An aspartate flanked by small alanines on a helical surface was the most distinctive residue of this site, placing a negative charge right beside a nonpolar patch. The target was a peptidase C39 domain-containing protein from Halobacteriales, and the binder was an 84-residue helical minibinder. All structures and binding effects here were computed, not measured.

Target sequence: MRLVEQTDWNDCGAACLATVTGDSLAGIKRHLDVPTPHGQLEAYLDAHALPNDHVTVRGEPTVRTLSRQHRPFARSLPFERRTLLLSVASPARTIDWHAVVLHRGRVLDPQGEFDWTALSRSRCIWATEVYPDERPTAARTARPGVAVGSD

Starting binder: NLMARVLRNSRRARGAFGRLVREMRDVPPEDRAAALDRLFEENKEEAKQDESGRGLYALILIWRAGSEEARRELLAAVNRAAER

The two are predicted to dock like this:
Amino acid sequence: MRLVEQTDWNDCGAACLATVTGDSLAGIKRHLDVPTPHGQLEAYLDAHALPNDHVTVRGEPTVRTLSRQHRPFARSLPFERRTLLLSVASPARTIDWHAVVLHRGRVLDPQGEFDWTALSRSRCIWATEVYPDERPTAARTARPGVAVGSD
Amino acid sequence: NLMARVLRNSRRARGAFGRLVREMRDVPPEDRAAALDRLFEENKEEAKQDESGRGLYALILIWRAGSEEARRELLAAVNRAAER
């Protein structure tokens, strides 16, 4: 998964979609509102058959508080193994929220300013769990070890 | 096929698809592509704001932003489901 940087002050959500899907940022922006409401991010994932679950966040918990919870998540995974598409409160920005990908403990911030310390303190407004490993990319890589490890 | 994967992977899309099929049953098959165009355009702005898990906007994206193959797959899936 490779970070896609945002190209405008308000396209962080579309950049996060480019990061998780591999699609071009320009292509995504042709089909969604910019700035992109979180529900449109989920609709885009669904339209691309990328498995995902909405994470119900109540009361805008910090990302750190969310990281200690189990009930909002549809699957039983350690938090450090999850891939999350997060919209967090962003009072220091010109819009009210900022979209970031948290991928297996790596903060993939399209603006390049958030580390875990800053993200973990941020209030989470919306969240979606994404399962990028369940999206097959090519048939030849679908059987790891058999085609390559003929030992 | 994209539509099979979309319906497998998204409860939101499955729900919207079922409602779409019910609307298309009363439309002759040769008219369904045009009916989908109208229905999606008429509901596009409301679907953009669907927070309850309605997957209609996902279907709109497939129909309008997807490839011609994705569009044909959606129409074929509607036709198959409407004939059941």

That aspartate, target Asp46, began with a hydrogen bond to binder Ser10 and a salt bridge to binder Arg12, which also paired with target Glu42. The binder's fourth helix lay across target Ala43 and Ala47, while its first helix met the target loop carrying Ala49 and Pro51. Each mutant was made from the best design so far, which I'll call the template.

## Mutant 1: Y57W

With Y57W, predicted binding fell far below the template's. Binder Tyr57, on helix 4, had rested against target Gln40 and Ala43 and hydrogen-bonded to the backbone of target His31. With tryptophan, no reliable binding arrangement emerged. The larger double ring may not have fitted, although this mutant alone could not separate added bulk from the loss of the hydroxyl.

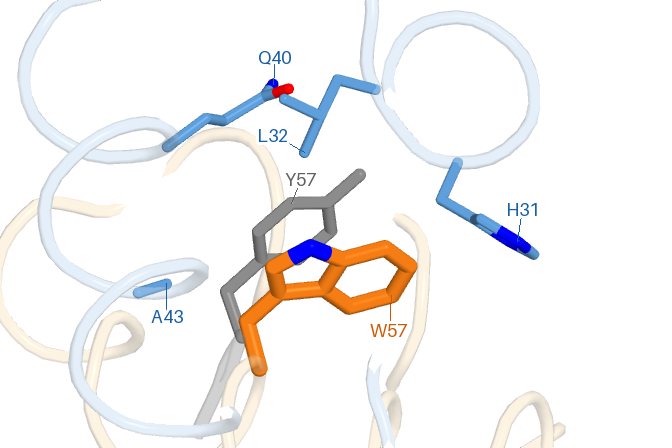
Y57W, with the old side chain in gray, the new one in orange, and target His31, Leu32, Gln40 and Ala43 in blue. Dashes in these pictures mark polar contacts in a single prediction; the text follows the consensus of the predictions, so the two can differ.

## Mutant 2: R38E

Under R38E, modelled binding was essentially preserved. Neither arginine nor glutamate at this position on binder helix 3 made a lasting contact with the target, which probably explains why a full charge reversal mattered so little. The mutation was not carried forward.

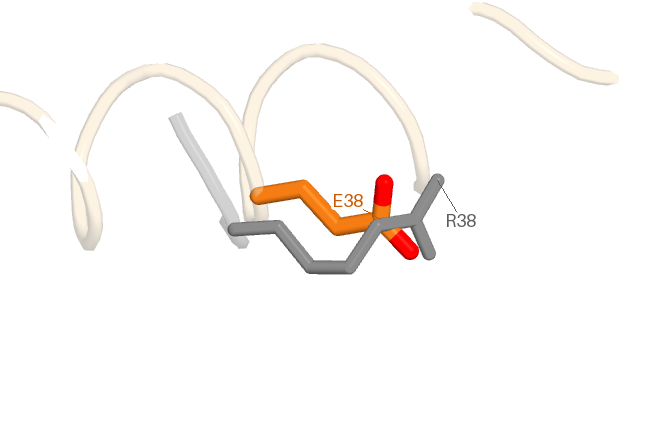
R38E, with no target residue near enough to be drawn.

## Mutant 3: L61P

For L61P, the predicted consequence was much worse binding. Binder Leu61, on helix 4, had nestled among target Leu32, Ala43, Tyr44 and Ala47, and the mutant could not be placed convincingly on the target. Proline lacks both leucine's reach and the backbone NH that a helix relies on, so it likely damaged the hydrophobic contact and the helix presenting it.

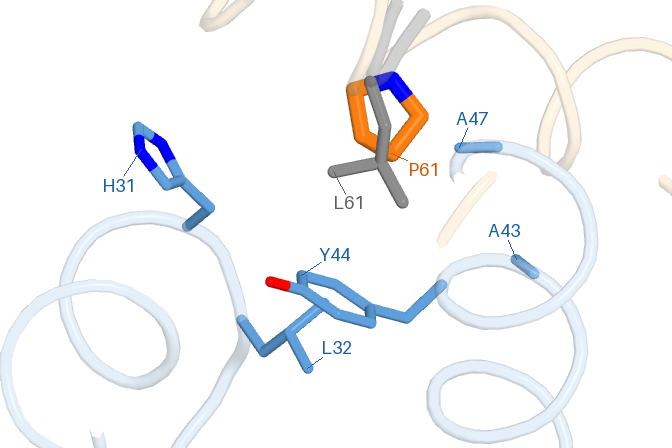
L61P laid onto the template's pose, near target Leu32, Ala43, Tyr44 and Ala47.

## Mutant 4: I62L

When it came to I62L, computed binding got far worse. Binder Ile62, also on helix 4, had sat against target Ala47, whereas leucine only grazed it. The two side chains are isomers that branch at different carbons, so shape seems to have mattered here. Against a partner as small as a methyl group, a modest displacement can undo the contact.

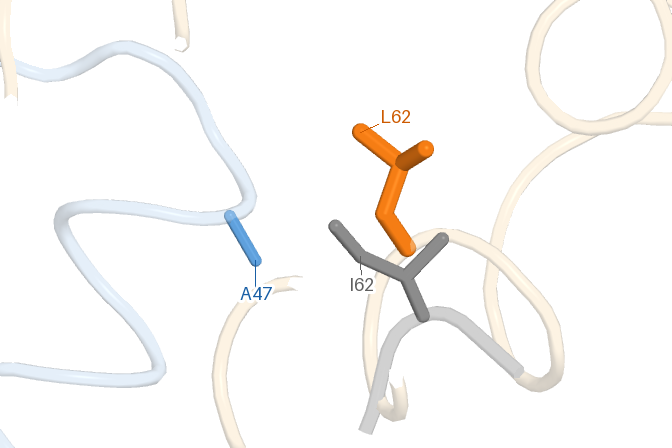
I62L beside target Ala47.

## Mutant 5: V6M

Introducing V6M sharply lowered the predicted affinity. Binder Val6, on helix 1, had contacted target Ala49, but methionine lay against target Asp46 instead. Binder Asn9 also lost its hydrogen bond to the target Ala49 backbone, and binder Leu61 lost touch with target Leu32. The longer side chain apparently disturbed the fit well beyond its own position.

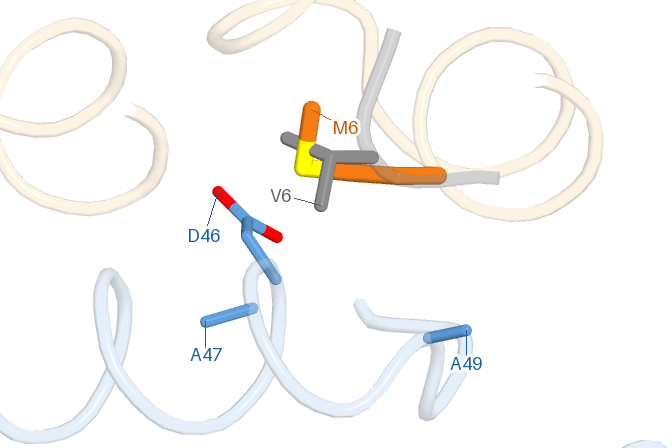
V6M with target Asp46, Ala47 and Ala49.

## Mutant 6: L2R, L61V, A77D

The sequence containing L2R, L61V and A77D was predicted to bind much more loosely, and it yielded no trustworthy complex. In the template, binder Leu2 on helix 1 had only brushed target Ala47 and Ala49, and binder Ala77 on helix 5 had no regular partner on the target. Shortening the well-packed binder Leu61 was the obvious suspect, but either new charge could have contributed.

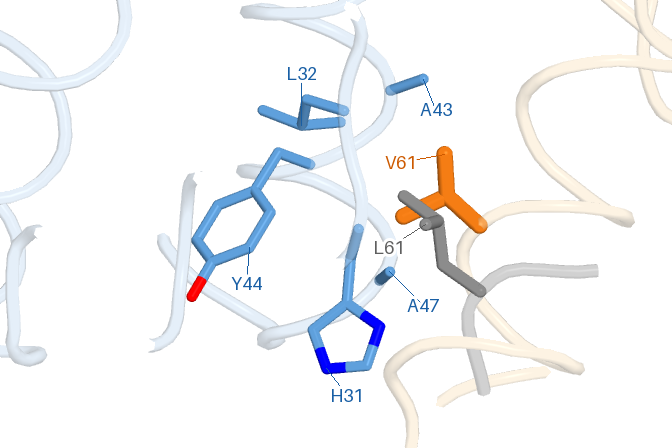
L61V facing target Leu32, Ala43, Tyr44 and Ala47.

## Mutant 7: L2R, L61R, A65L

The set L2R, L61R and A65L underperformed the template by a wide margin in the prediction. No dependable binding mode remained. Arginine at binder position 61 would have brought a charge into the nonpolar patch, and leucine might have crowded target His31, which binder Ala65 on helix 4 had touched. With L2R present too, the blame could not be assigned to one mutation.

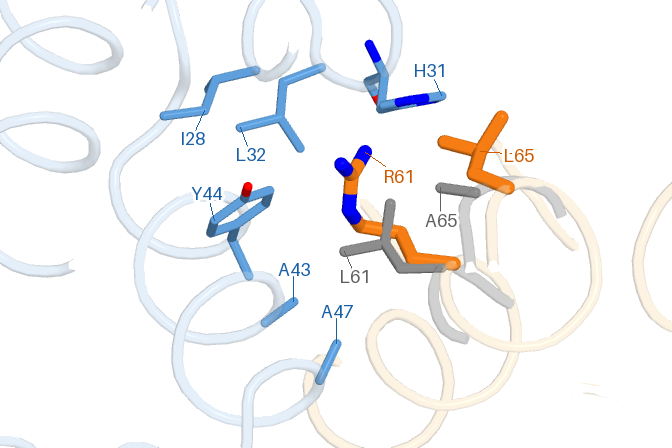
L61R and A65L overlaid on the template's pose, with target His31, Leu32, Tyr44 and Ala47 among the residues drawn.

## Mutant 8: N9I

Predicted binding under N9I was improved, and this mutant became the template. Binder Asn9, at the end of helix 1, had hydrogen-bonded to the backbone of target Ala49 and touched target Pro51. Isoleucine gave up that bond and packed against both residues, while binder Ala58 lost its contact with target Asp46. Nonpolar contact with an alanine and a proline plausibly outweighed a hydrogen bond for which water also competes.

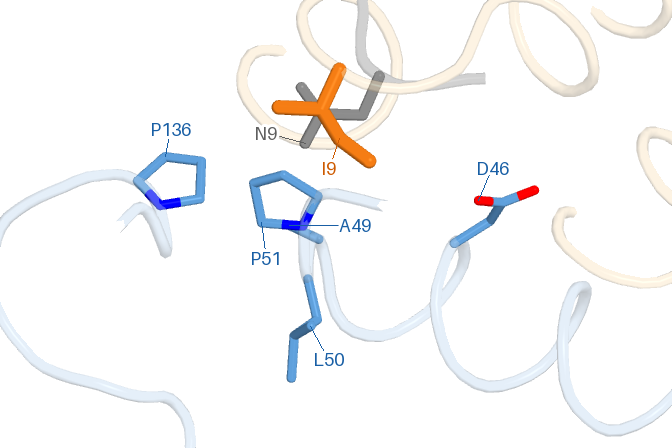
N9I beside target Ala49, Leu50 and Pro51.

## Mutant 9: A58L

The consequence of A58L was a steep drop in computed binding. Binder Ala58, on helix 4, had sat directly against target Ala43, and the leucine mutant found no convincing seat. Facing alanines let two helices approach very closely, so a larger side chain probably wedged them apart.

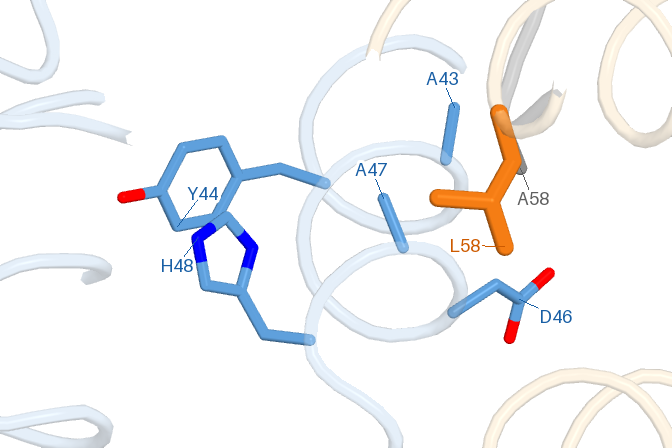
A58L laid onto the template's pose, opposite target Ala43, Asp46 and Ala47.

## Mutant 10: Y57L

As for Y57L, modelled binding got better, and the mutation joined N9I in the template. Leucine kept the contacts with target Gln40 and Ala43 without tyrosine's hydrogen bond to target His31. Binder Lys48 gained contact with target Gln40, while binder Arg12 stopped packing against target Glu42. The hydroxyl was evidently dispensable, which suggests that tryptophan's trouble had been size or shape.

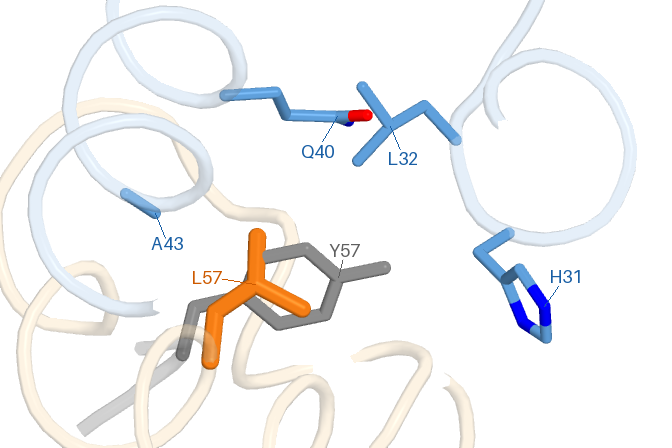
Y57L with target His31, Leu32, Gln40 and Ala43.

## Mutant 11: I9N

Introducing I9N lowered the expected affinity. In this template, binder Ile9 had lain along target Ala49, Leu50 and Pro51, and asparagine traded all of that for its old hydrogen bond to the Ala49 backbone. The reversion supported the idea that packing was worth more than the bond in this background, and isoleucine stayed.

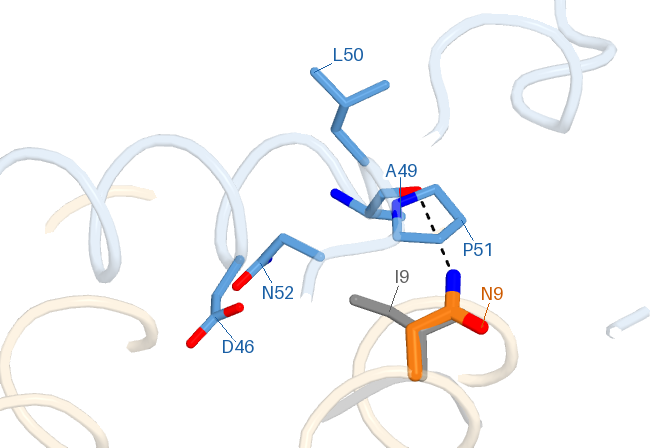
I9N next to target Ala49, Leu50 and Pro51.

## Mutant 12: L2R, L57S, R64N

The sequence carrying L2R, L57S and R64N bound far more loosely in the prediction, with no well-defined complex. Binder Leu2 had only skimmed target Ala47, His48 and Ala49, and binder Arg64 on helix 4 had scarcely reached target His31. Small, polar serine likely sacrificed binder Leu57's packing against target Gln40 and Ala43. Still, L2R had now appeared in three poor mutants without being tested alone, so it could not be cleared.

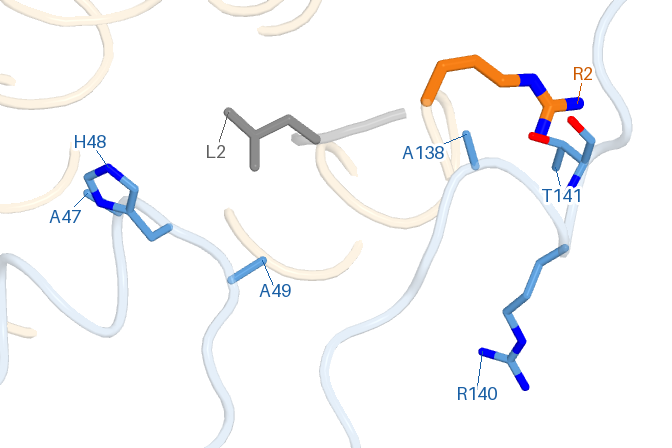
L2R superimposed on the template's pose, near target Ala47, His48, Ala49 and Arg140.

## Mutant 13: I9W, S10R, R12K

Together, I9W, S10R and R12K stood far below the template in predicted binding. Of the target residues that isoleucine had covered, tryptophan kept only Pro51. Binder Arg10, in the loop after helix 1, replaced serine's hydrogen bond to target Asp46 with a salt bridge and added hydrogen bonds to target Asn52. On helix 2, however, binder Lys12 made no stable contact where arginine had paired with Asp46.

The binder also shifted, bringing its Arg54 against target Ala43 and pulling its Val6 and Ala58 off target Ala49 and Ala43, respectively. The attractive new polar contacts seem not to have repaid these losses, although no mutation was isolated.

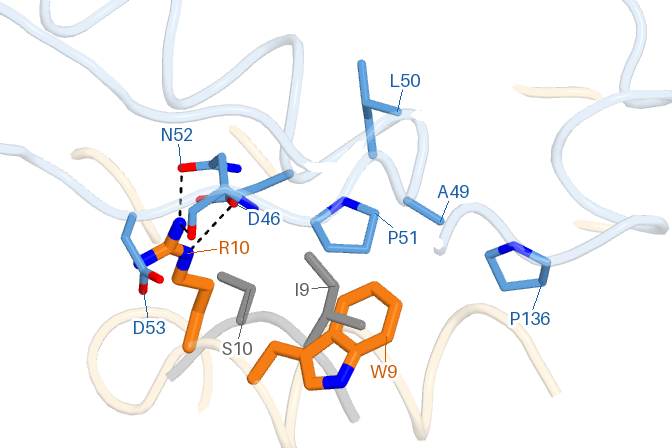
S10R and I9W with target Asp46, Ala49, Pro51 and Asn52.

## Mutant 14: R54I

Under R54I, computed binding was severely impaired. Binder Arg54, on helix 4, had leaned on target Gly39 and formed a salt bridge with target Glu42. The isoleucine mutant had no credible docked position. Losing the charge pair was the simplest reading, at least in this template.

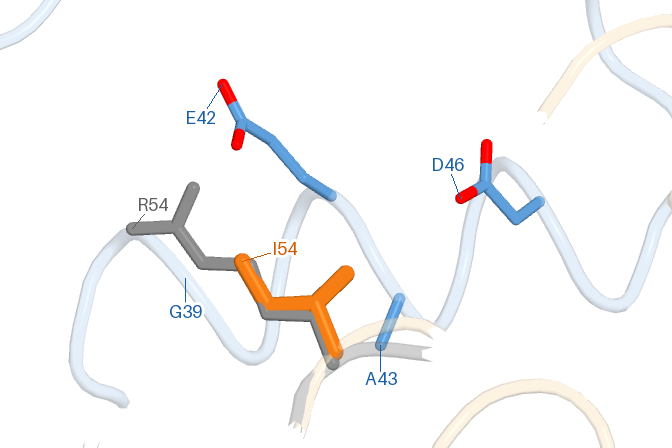
R54I laid onto the template's pose, by target Gly39, Glu42, Ala43 and Asp46.

## Mutant 15: A58M

For A58M, the predicted result was much weaker binding. Binder Ala58's close contact with target Ala43 again gave way to an uncertain complex. Methionine is unbranched and more flexible than leucine, so the failure of both pointed to a simple lack of room.

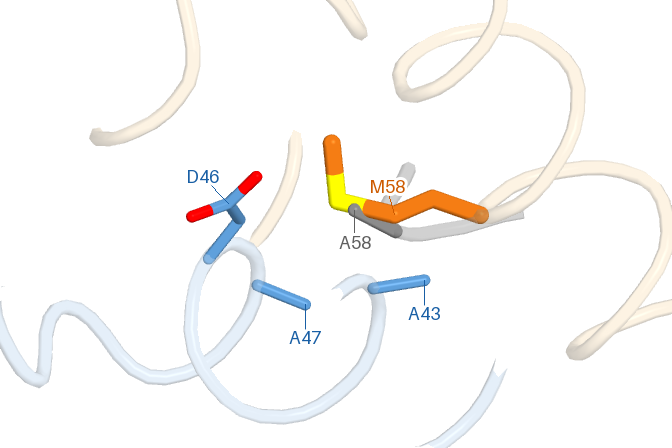
A58M opposite target Ala43, Asp46 and Ala47.

## Mutant 16: I9N, N43R, R54I

When it came to I9N, N43R and R54I together, predicted binding got better, and all three entered the template. Binder Ile54 lost arginine's salt bridge but packed against target Gly39, Glu42 and Ala43, a reasonable home for a nonpolar side chain because glycine leaves the helix surface open. Binder Asn9 again exchanged loop packing for the hydrogen bond to the target Ala49 backbone. Elsewhere, binder Arg12 regained its packing against target Glu42, and binder Lys48 lost a backbone hydrogen bond with target Gln40.

Both I9N and R54I had hurt when made singly in the same template, and binder position 43, on helix 3, held no persistent target contact before or after. The contacts did not explain this reversal. N43R was never tried alone, so the gain belonged to the combination.

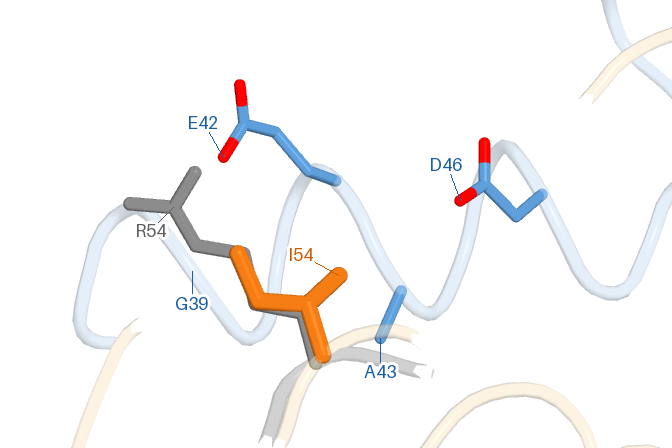
R54I with target Gly39, Glu42, Ala43 and Asp46.

## Mutant 17: A58Q

Introducing A58Q greatly reduced the modelled affinity. Binder Ala58 had still been resting on target Ala43, and glutamine left the binder without a reliable placement. A polar replacement had now fared like the two nonpolar ones, making size the likely common cause.

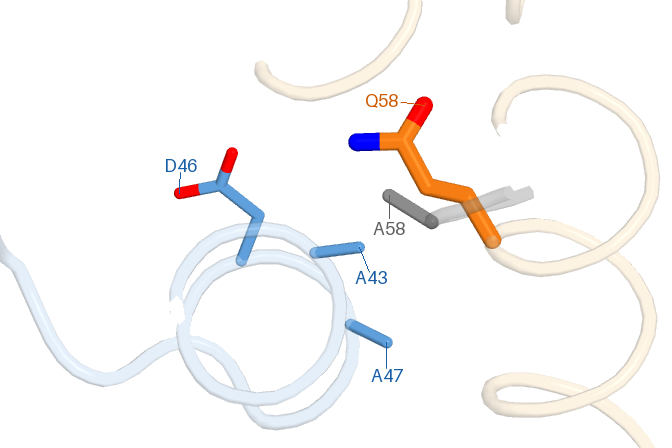
A58Q facing target Ala43, Asp46 and Ala47.

## Mutant 18: I54K

The sequence containing I54K was predicted to bind more loosely, and it was not kept. Lysine at binder position 54 still touched target Gly39 and restored a salt bridge to target Glu42, but isoleucine's packing against Glu42 and Ala43 disappeared and the binder moved. In this background, covering the target helix appeared more useful than pairing with its charge.

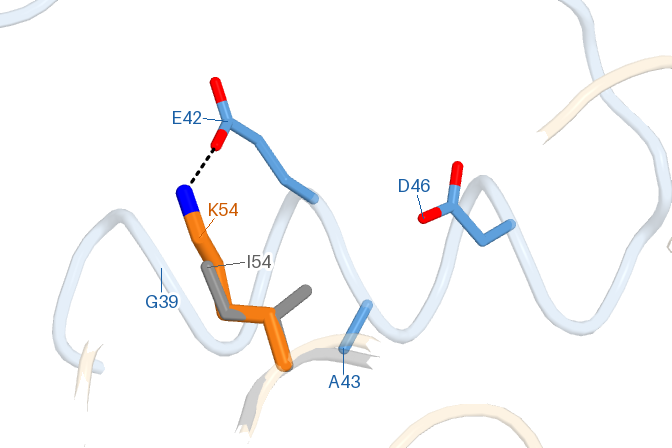
I54K near target Gly39, Glu42, Ala43 and Asp46.

## The best design and what the target favored

Mutant 16 was the best overall, with far better predicted binding than the start and a confidently modelled interface. It differed from the starting binder by N43R, R54I and Y57L, since position 9 had returned to asparagine.

Final binder: NLMARVLRNSRRARGAFGRLVREMRDVPPEDRAAALDRLFEERKEEAKQDESGIGLLALILIWRAGSEEARRELLAAVNRAAER

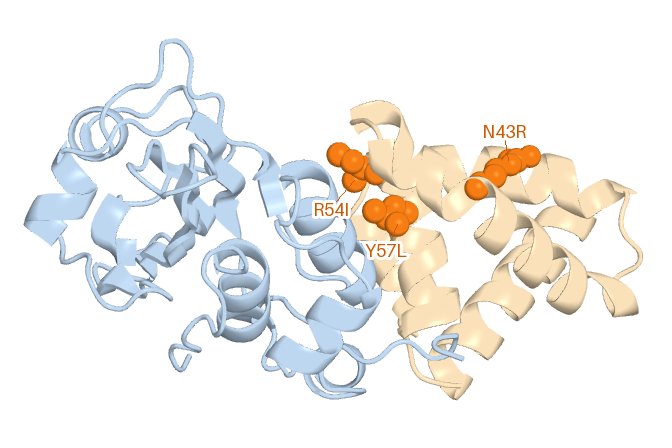
The whole final complex, with the target in pale blue, the binder in pale orange, and the side chains changed by N43R, R54I and Y57L as orange spheres.

The predictions favored a closely fitted, nonpolar face on binder helix 4. That meant leucine at 61 for the patch formed by target Leu32, Ala43, Tyr44 and Ala47, isoleucine at 62 against Ala47, leucine at 57 over Gln40 and Ala43, and a small alanine at 58. On binder helix 1, compact Val6 suited target Ala49.

Polar contacts bordered this core, with binder Ser10 and Arg12 on target Asp46, Arg12 also on target Glu42 and Asn52, and binder Lys48 on target Asp33, though none was tested by a single mutation. Binder positions 9 and 54 depended on context. Ile9 and Arg54 each beat a single replacement, yet Asn9 and Ile54 did better together alongside Arg43.

The predictions disfavored bulk at binder position 58, tryptophan at 57, proline at 61, methionine at 6 and even leucine at 62. New salt bridges did not rescue mutants that had lost close packing on the target helix.